# A helical minibinder on a bacterial alpha/beta hydrolase

The starting design is an 88-residue minibinder that lays its first and third helices against a bacterial alpha/beta fold hydrolase.

Target sequence: METRSFIDAHGVEVFSNWWPTGSPTAIVVISHGASEHSGRYDRFAQALNNAGYAVIAIDHRGHGLTSAGADRAIMGAGGGQAVVDDLHELIGEARSSVGADLPVYLFGHSLGSLMALAYLIEHSEGLAGGILCGFAADLDGVADLGALLAGFDTPELRDESAAAILAANNAPFEPARTPYDWLSRDEAEVDLYAADPLCGDAHPLTFGYLIDVFDLVAPLVDRIADITCPVMVIAGGQDPAAGMGEFARIAAAALGRAGVVTDLTIYEDARHELLNEFNRDEVTADILEWLRLR

Starting design: NRLIFIAERMQAFIDKLMKDADPEIQEALDELDEEIEEYKEELEASGKPTPSPPEREEVLRLLEKLLRIRQEQFRRKRRRERREERRR

Modelled complex:
């Protein structure tokens, strides 16, 4: 694993972690979720490396090293489109560094799956496939949630912590051991998250961040038919951030109606972080099999 | 007042959720709507142009409560679907 960076069109230094492998057959790019970072994908990246994939994981604006020491996820200039443009620049660098003609797959988890969906709609002709994990938006109601959040889009409020929004996800698991029980049944994995200063309430999402991502995605729902690559959609059936899997079912149905080659799996007992669940080896194996069949 | 605008957006969101809500969810949403209305009345009566920190904390508490009810609505929908799937 090695860390790299580039300066984007808005002057933000965007960091990424790279897992090179000898003679790679494809590139997998990882888009992490809210209040986490690319370093949390090391186990998954090593499994992908062992299957012959080079792996790159972005630290999104306001997250990981890209947060530049801020105590929360600040979106910065350019809003949600800058998130998509940063992924696009990273994918271009991945091709230049690893292999210009290699297939590229984009994996997104949670909020990162919304960013990945936006990227797929704009740029899927350049991708061999997309994976939407823990898909965290009701595509039938994204405009309604956006309208709810719009009142927070002021200089006084937009950079305030939106931790209360994520905290609601813990309700099904109360009385809870931690604020993050909704992430996984595996308590050791939850404790690692809770101890990470770049995760959770130590580095909360902001209202403006969420607003900008929803503003990016809401108009794109009508353009799902622009996606030309296969898409895998996965979620936990006990994942409140994915509507107990309902959001993944809605997204997969919309993709299917639009003519996109789509596979859907709901892991009925799993919570939000499928790659950190008790059945994580099953999830990783299913992803590897999906990739192999491309 | 910006907090009044946010409170009104929460009430509009409640109206959307109410359309598909079962009776227990409807009762919870009605109680929350009343609580938000009382909050709006308090903000209007204060006349302050800038929200205080306690007033901002209260809107976040109400928003979290709304989102908790939404989560429970999804959970109940999934339980109903699982019961229907078990019919053979």
């Amino acid at each position: 694993m090695e860390t790299r960076s580039f300066i984007d069109a808005h002057g933000v230094e965007v960091f990424s972690n790279w897992w090179p492998t000898g003679s790679p057959t494809a590139i997998v790019v990882i888009s992490h979720g809210a209040s986490e970072h690319s370093g949390r994908y090391d186990r998954f990246a090593q499994a992908l490396n062992n299957a012959g994939y080079a792996v790159i994981a972005i630290d999104h604006r306001g997250h990981g090293l890209t947060s530049a020491g801020a105590d929360r996820a600040i979106m910065g200039a350019g809003g949600g489109q800058a998130v998509v443009d940063d992924l696009h620049e990273l994918i271009g660098e991945a091709r230049s560094s690893v292999g210009a003609d290699l297939p590229v797959y984009l994996f997104g988890h949670s909020l990162g799956s919304l960013m990945a969906l936006a990227y797929l709609i704009e740029h899927s002709e350049g991708l061999a496939g997309g994976i939407l994990c823990g898909f965290a938006a009701d595509l039938d109601g994204v405009a309604d949630l956006g309208a709810l959040l719009a009142g927070f889009d002021t200089p006084e409020l937009r950079d305030e912590s939106a931790a209360a929004i994520l905290a609601a996800n813990n309700a099904p698991f109360e009385p809870a051991r931690t604020p993050y029980d909704w992430l996984s049944r595996d308590e050791a994995e939850v404790d690692l998250y809770a101890a990470d200063p770049l995760c959770g309430d130590a580095h909360p999402l902001t209202f403006g961040y969420l607003i900008d991502v929803f503003d990016l995605v809401a108009p794109l729902v009508d353009r799902i038919a622009d996606i030309t690559c296969p898409v895998m959609v996965i979620a936990g059936g006990q994942d409140p951030a994915a509507g107990m899997g309902e959001f993944a079912r809605i997204a997969a149905a919309a993709l299917g109606r639009a003519g996109v080659v789509t596979d859907l799996t709901i892991y009925e007992d799993a919570r939000h972080e499928l790659l950190n669940e008790f059945n994580r080896d099953e999830v990783t194996a299913d992803i590897l099999e999906w990739l192999r069949l491309r | 007042n910006r907090l009044i605008f946010i409170a009104e957006r929460m009430q509009a969101f409640i109206d959307k959720l109410m359309k598909d809500a079962d009776p227990e969810i409807q009762e919870a949403l009605d109680e929350l709507d009343e609580e938000i209305e009382e909050y709006k009345e308090e903000l209007e009566a204060s006349g302050k142009p800038t929200p205080s920190p306690p007033e901002r904390e209260e809107v976040l508490r109400l928003l979290e409560k709304l989102l908790r009810i939404r989560q429970e609505q999804f959970r109940r929908k999934r339980r109903r679907e699982r019961r229907e799937e078990r019919r053979r």

Helix 1 runs along the target's D144 to T154. Helix 3 begins on a hydrophobic patch formed by the target's L148, F152, I165 and F207, passes its P240 and F247, and ends among its charged E246, R249 and E268.

All structures here are computed, as is every judgment that a substitution strengthens, weakens or preserves binding. Each trial is compared with the parent sequence, the best design up to that point.

## Helix 1 and the charged end of helix 3

R2P makes no predicted difference to complex formation. The binder's arginine rests on the target's T154, whereas proline touches L157 instead. A helix tolerates proline most easily in its first turn, which may explain why the exchange costs nothing evident.

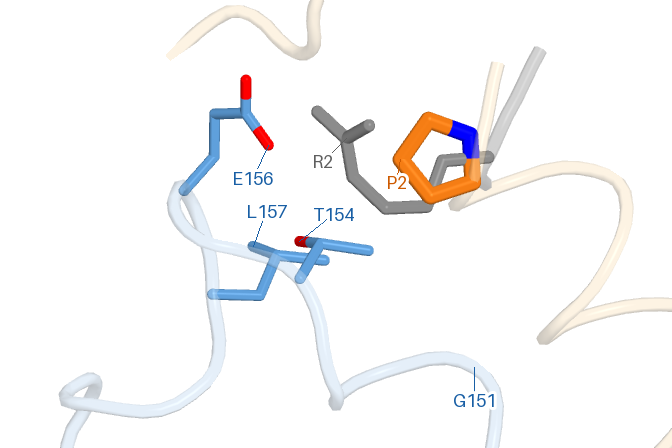
R2P near target G151, T154, E156 and L157, with the old side chain gray, the new one orange and target residues blue. Only one of the repeated predictions is pictured each time, with dashes for its possible hydrogen bonds; some don't hold up in repeat predictions, and the text doesn't count them.

Variant R9F+E81V behaves in the model as a compromised binder. Phenylalanine lies against the target's L148, as arginine does, but the binder's F5 loses contact with target G151. Valine removes a like charge from beside the target's E246 without making a steady contact of its own. The binder's R75 gains a hydrogen bond to the backbone of target P172, yet the pair is set aside, with neither substitution isolated as the cause.

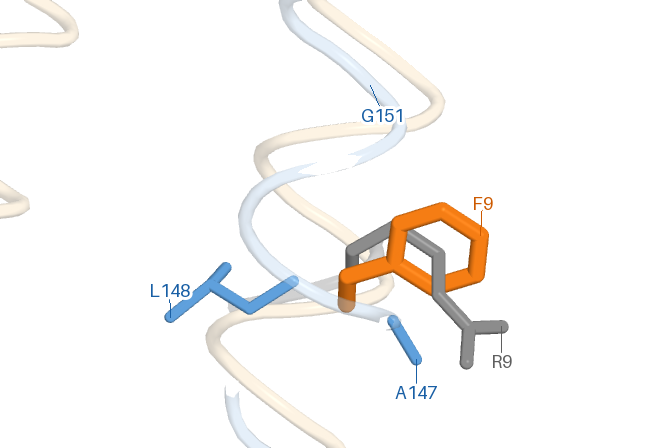
R9F with target A147, L148 and G151.

I6L likely gives a poorer binder than the parent sequence. Both isomers touch the target's G151 and F152, but with leucine the binder's F5 again leaves G151. Glycine lets a partner helix approach closely, so a differently branched side chain may disturb the fit.

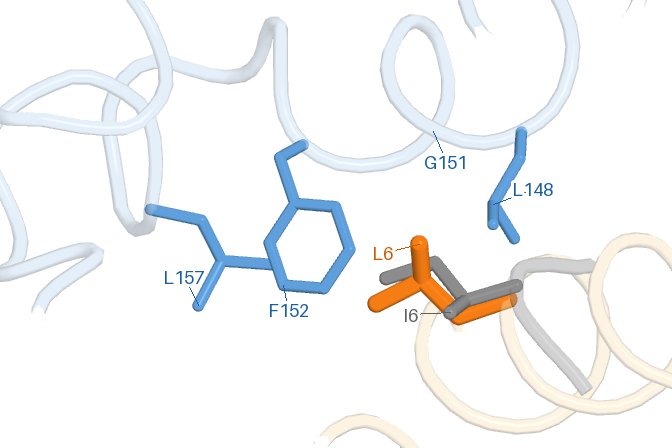
I6L with target L148, G151, F152 and L157.

## The middle of helix 3 and its surroundings

For L67F, the predicted consequence is a gain in binding. Leucine reaches only the target's I165, while phenylalanine also meets L145 and L148. The larger ring appears to fill a hydrophobic space between target helices, outweighing the loss of contact between binder L60 and target F152. L67F enters the parent sequence.

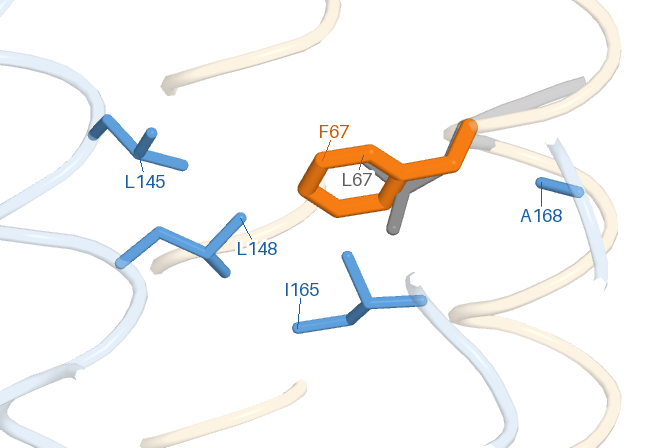
L67F with target L145, L148, I165 and A168.

Variant L66E+R70K is predicted to be a severely compromised binder. In the parent sequence, L66 grazes the target's L148, and R70 its D138 and F247. The variant has no reliably modelled pose, so its contacts cannot be read. A carboxylate beside the hydrophobic patch is a plausible cause, though this pair alone cannot establish it.

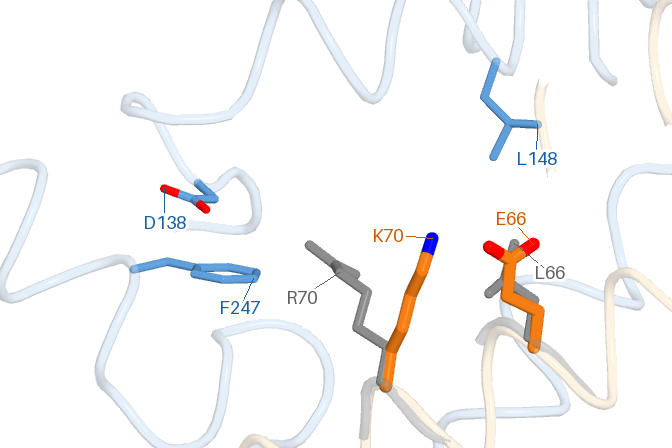
L66E+R70K laid onto the parent's pose, with target D138, L148 and F247.

With L60I+E64M, the binder is likely on par with the parent sequence. Isoleucine keeps leucine's contact with the target's F207, and methionine extends glutamate's contact with target A164 to A167. Small gains elsewhere accompany the loss of the hydrogen bond from binder Q71 to the backbone of target P240. The effects may cancel, and the pair is not retained.

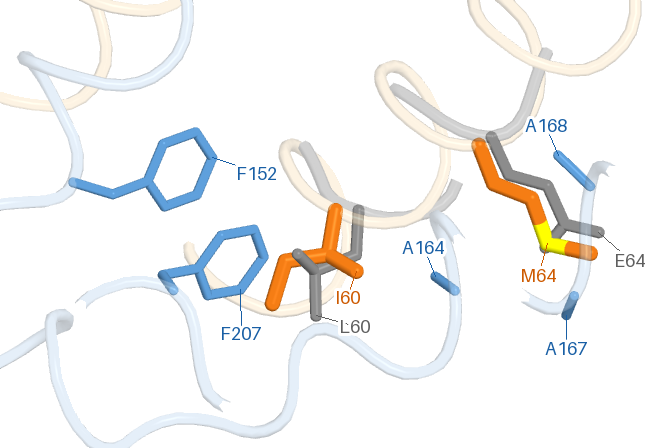
L60I+E64M with target F152, A164, A167, A168 and F207.

F67L+R70K brings a predicted loss of binding. Leucine gives up the target's L145 and L148 and keeps only I165, although binder L60 recovers target F152. Lysine merely brushes the target's F247. Since L67F helps on its own, its reversal probably accounts for much of the loss. This variant carries R70K and still finds a pose, which points toward L66E in the earlier failure.

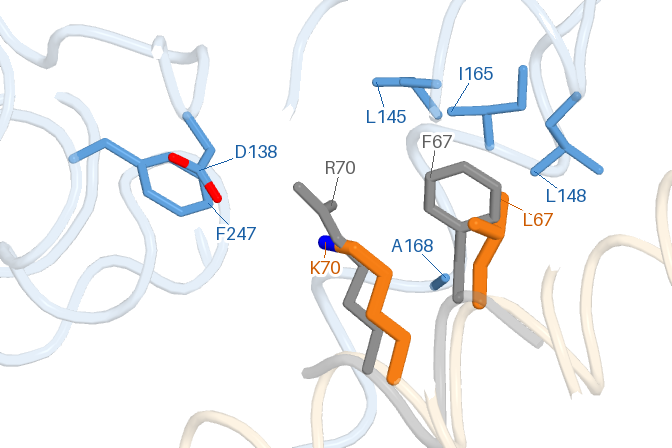
F67L+R70K with target D138, L145, L148, I165, A168 and F247.

Variant L66V+R78N behaves computationally as a binder equivalent to the parent sequence, which stays unchanged. Valine drops a marginal contact with the target's L148. Asparagine gives up arginine's salt bridge to target E268, but escapes the like charge of R249 and hydrogen-bonds to the backbone of M244. That salt bridge therefore seems replaceable, and position 66 accepts a smaller nonpolar residue.

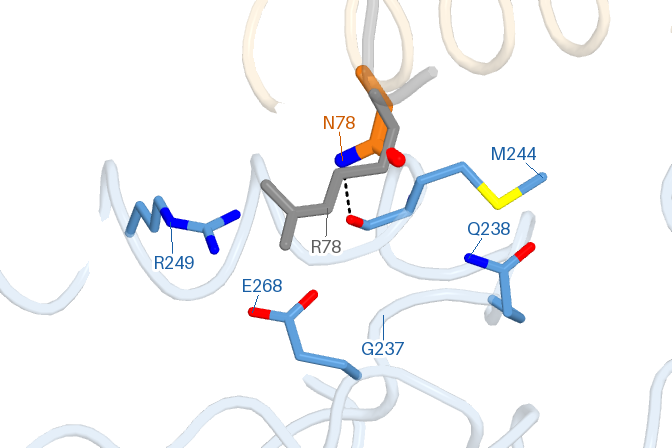
R78N with target G237, Q238, M244, R249 and E268.

R70Q likely leaves binding level with the parent sequence. Arginine's faint contacts with the target's D138 and F247 disappear, and binder R75 slips off target P172. Position 70 appears to contribute little, and its arginine stays.

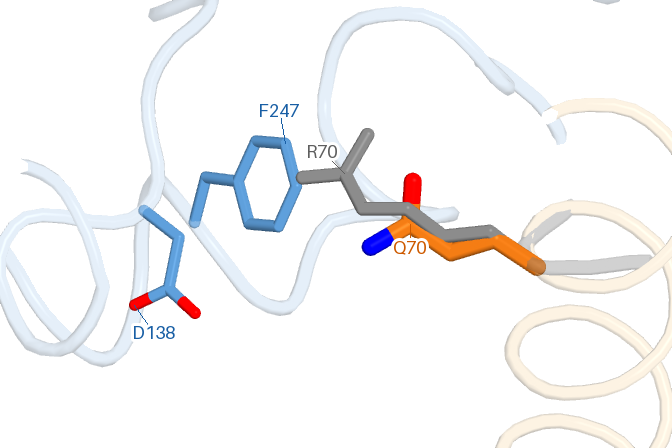
R70Q with target D138 and F247.

## The flanks of the interface

The computed effect of F74K+R78E on complex formation is a loss. Lysine still lies on the target's G243 and F247, but offers a charged chain in place of an aromatic face. Glutamate keeps contact with target M244 and forfeits the salt bridge to E268, which the binder's R86 takes up. Either the missing ring or the new acid near E268 could be responsible.

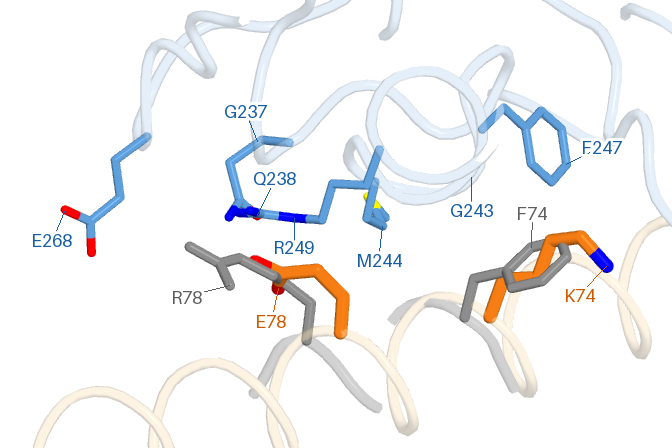
F74K+R78E with target G237, Q238, G243, M244, F247, R249 and E268.

Variant R9Q is modelled as equivalent to the parent sequence and is not carried forward. Arginine lies across the target's A147 and L148; glutamine keeps L148 and hydrogen-bonds to the backbone of A147. A long polar side chain seems sufficient here, without a positive charge.

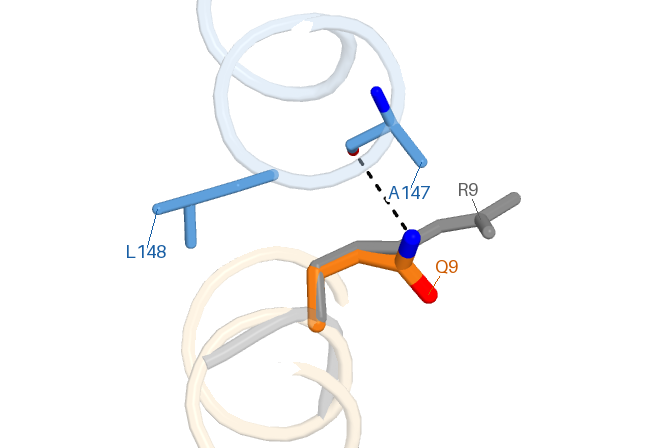
R9Q with target A147 and L148.

I6A+E81R likely makes a better binder than the parent sequence. Alanine keeps the target's F152 and releases G151, which binder R9 now reaches. Binder R2 gains a salt bridge to target E156, and binder L3 meets target L157, suggesting that the smaller side chain lets helix 1 settle differently. At position 81, arginine turns a like-charge encounter with the target's E246 into a salt bridge, although it also lies against the positive R249. Both substitutions enter the parent sequence, and their separate contributions are unknown.

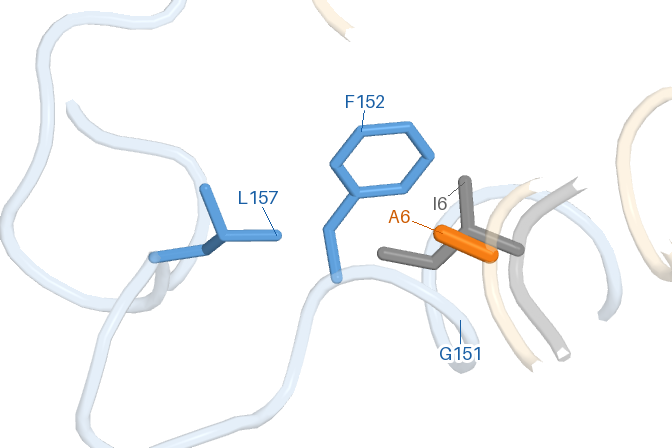
I6A with target G151, F152 and L157.

## The face of helix 3

Q71F+F74W yields no predicted difference in binding. Glutamine hydrogen-bonds to the target's N169 and the backbone of P240; phenylalanine trades these bonds for packing on P172, P240 and M244. Tryptophan keeps the target's G243 and F247 and adds D138, E246 and I250. The broader contact may only repay the lost hydrogen bonds, and the parent sequence stands.

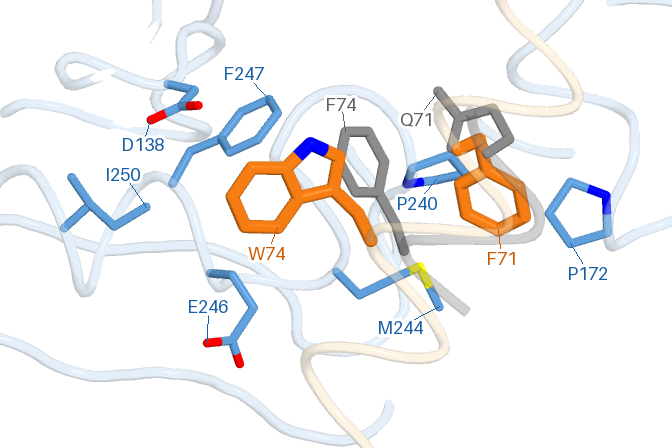
Q71F+F74W with target D138, P172, P240, M244, E246, F247 and I250.

Variant F67H+R81A behaves in the prediction as a weakened binder. Histidine touches the target's I165 and A168 and hydrogen-bonds to the I165 backbone, but abandons L145 and L148. Alanine loses arginine's salt bridge to target E246. A polar ring plausibly suits the hydrophobic space less well, though the lost charge pair may matter too.

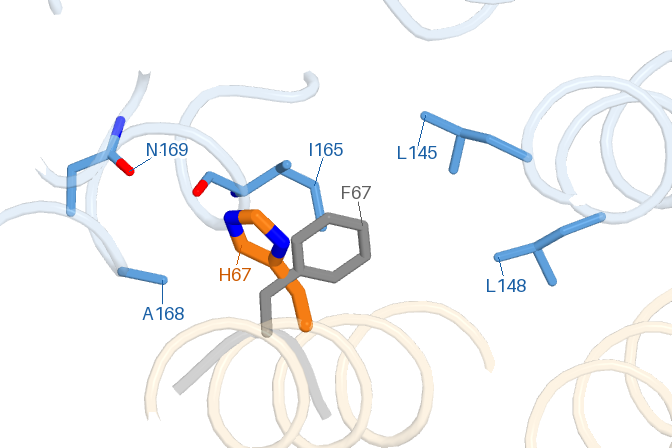
F67H with target L145, L148, I165, A168 and N169.

## What the target asks of a binder

The best design carries I6A+L67F+E81R. It is predicted to bind far better than the starting design, with a confidently modelled interface.

Final design: NRLIFAAERMQAFIDKLMKDADPEIQEALDELDEEIEEYKEELEASGKPTPSPPEREEVLRLLEKLFRIRQEQFRRKRRRRRREERRR

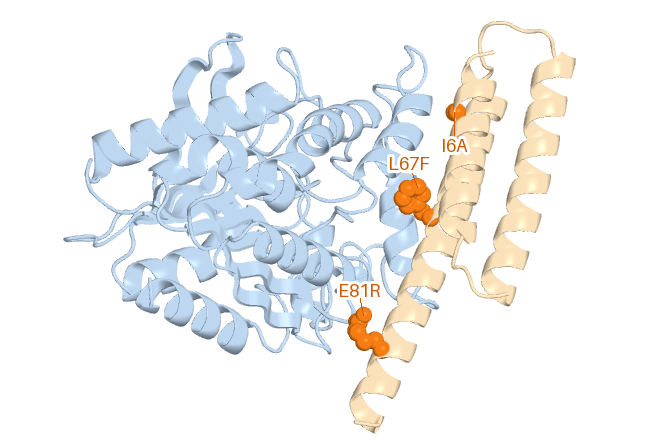
The final complex, with the target pale blue, the binder pale orange and side chains that differ from the start as orange spheres.

The predictions favor a hydrophobic center, with binder F13, L60, L63 and F67 covering the target's L145, L148, F152, I165 and F207. Phenylalanine at position 67 is the only improvement shown in isolation. Further along, they favor an aromatic residue at binder position 74 against target F247, while binder Q71 supplies hydrogen bonds to target N169 and the P240 backbone.

Around this center, basic binder residues meet target acids: R2 with E156, K16 with D144, R68 with E174, K77 and R81 with E246, and R78 and R82 with E268. Most of these pairs are untested individually. Alanine at binder position 6 and arginine at 81 are favored together, while positions 2, 9 and 70 allow some latitude.

The predictions argue against leucine at binder positions 6 and 67. With less certainty, because they come from paired substitutions, they also disfavor a charge at 66 or 74, histidine at 67, an acid at 78, phenylalanine at 9 and small nonpolar residues at 81.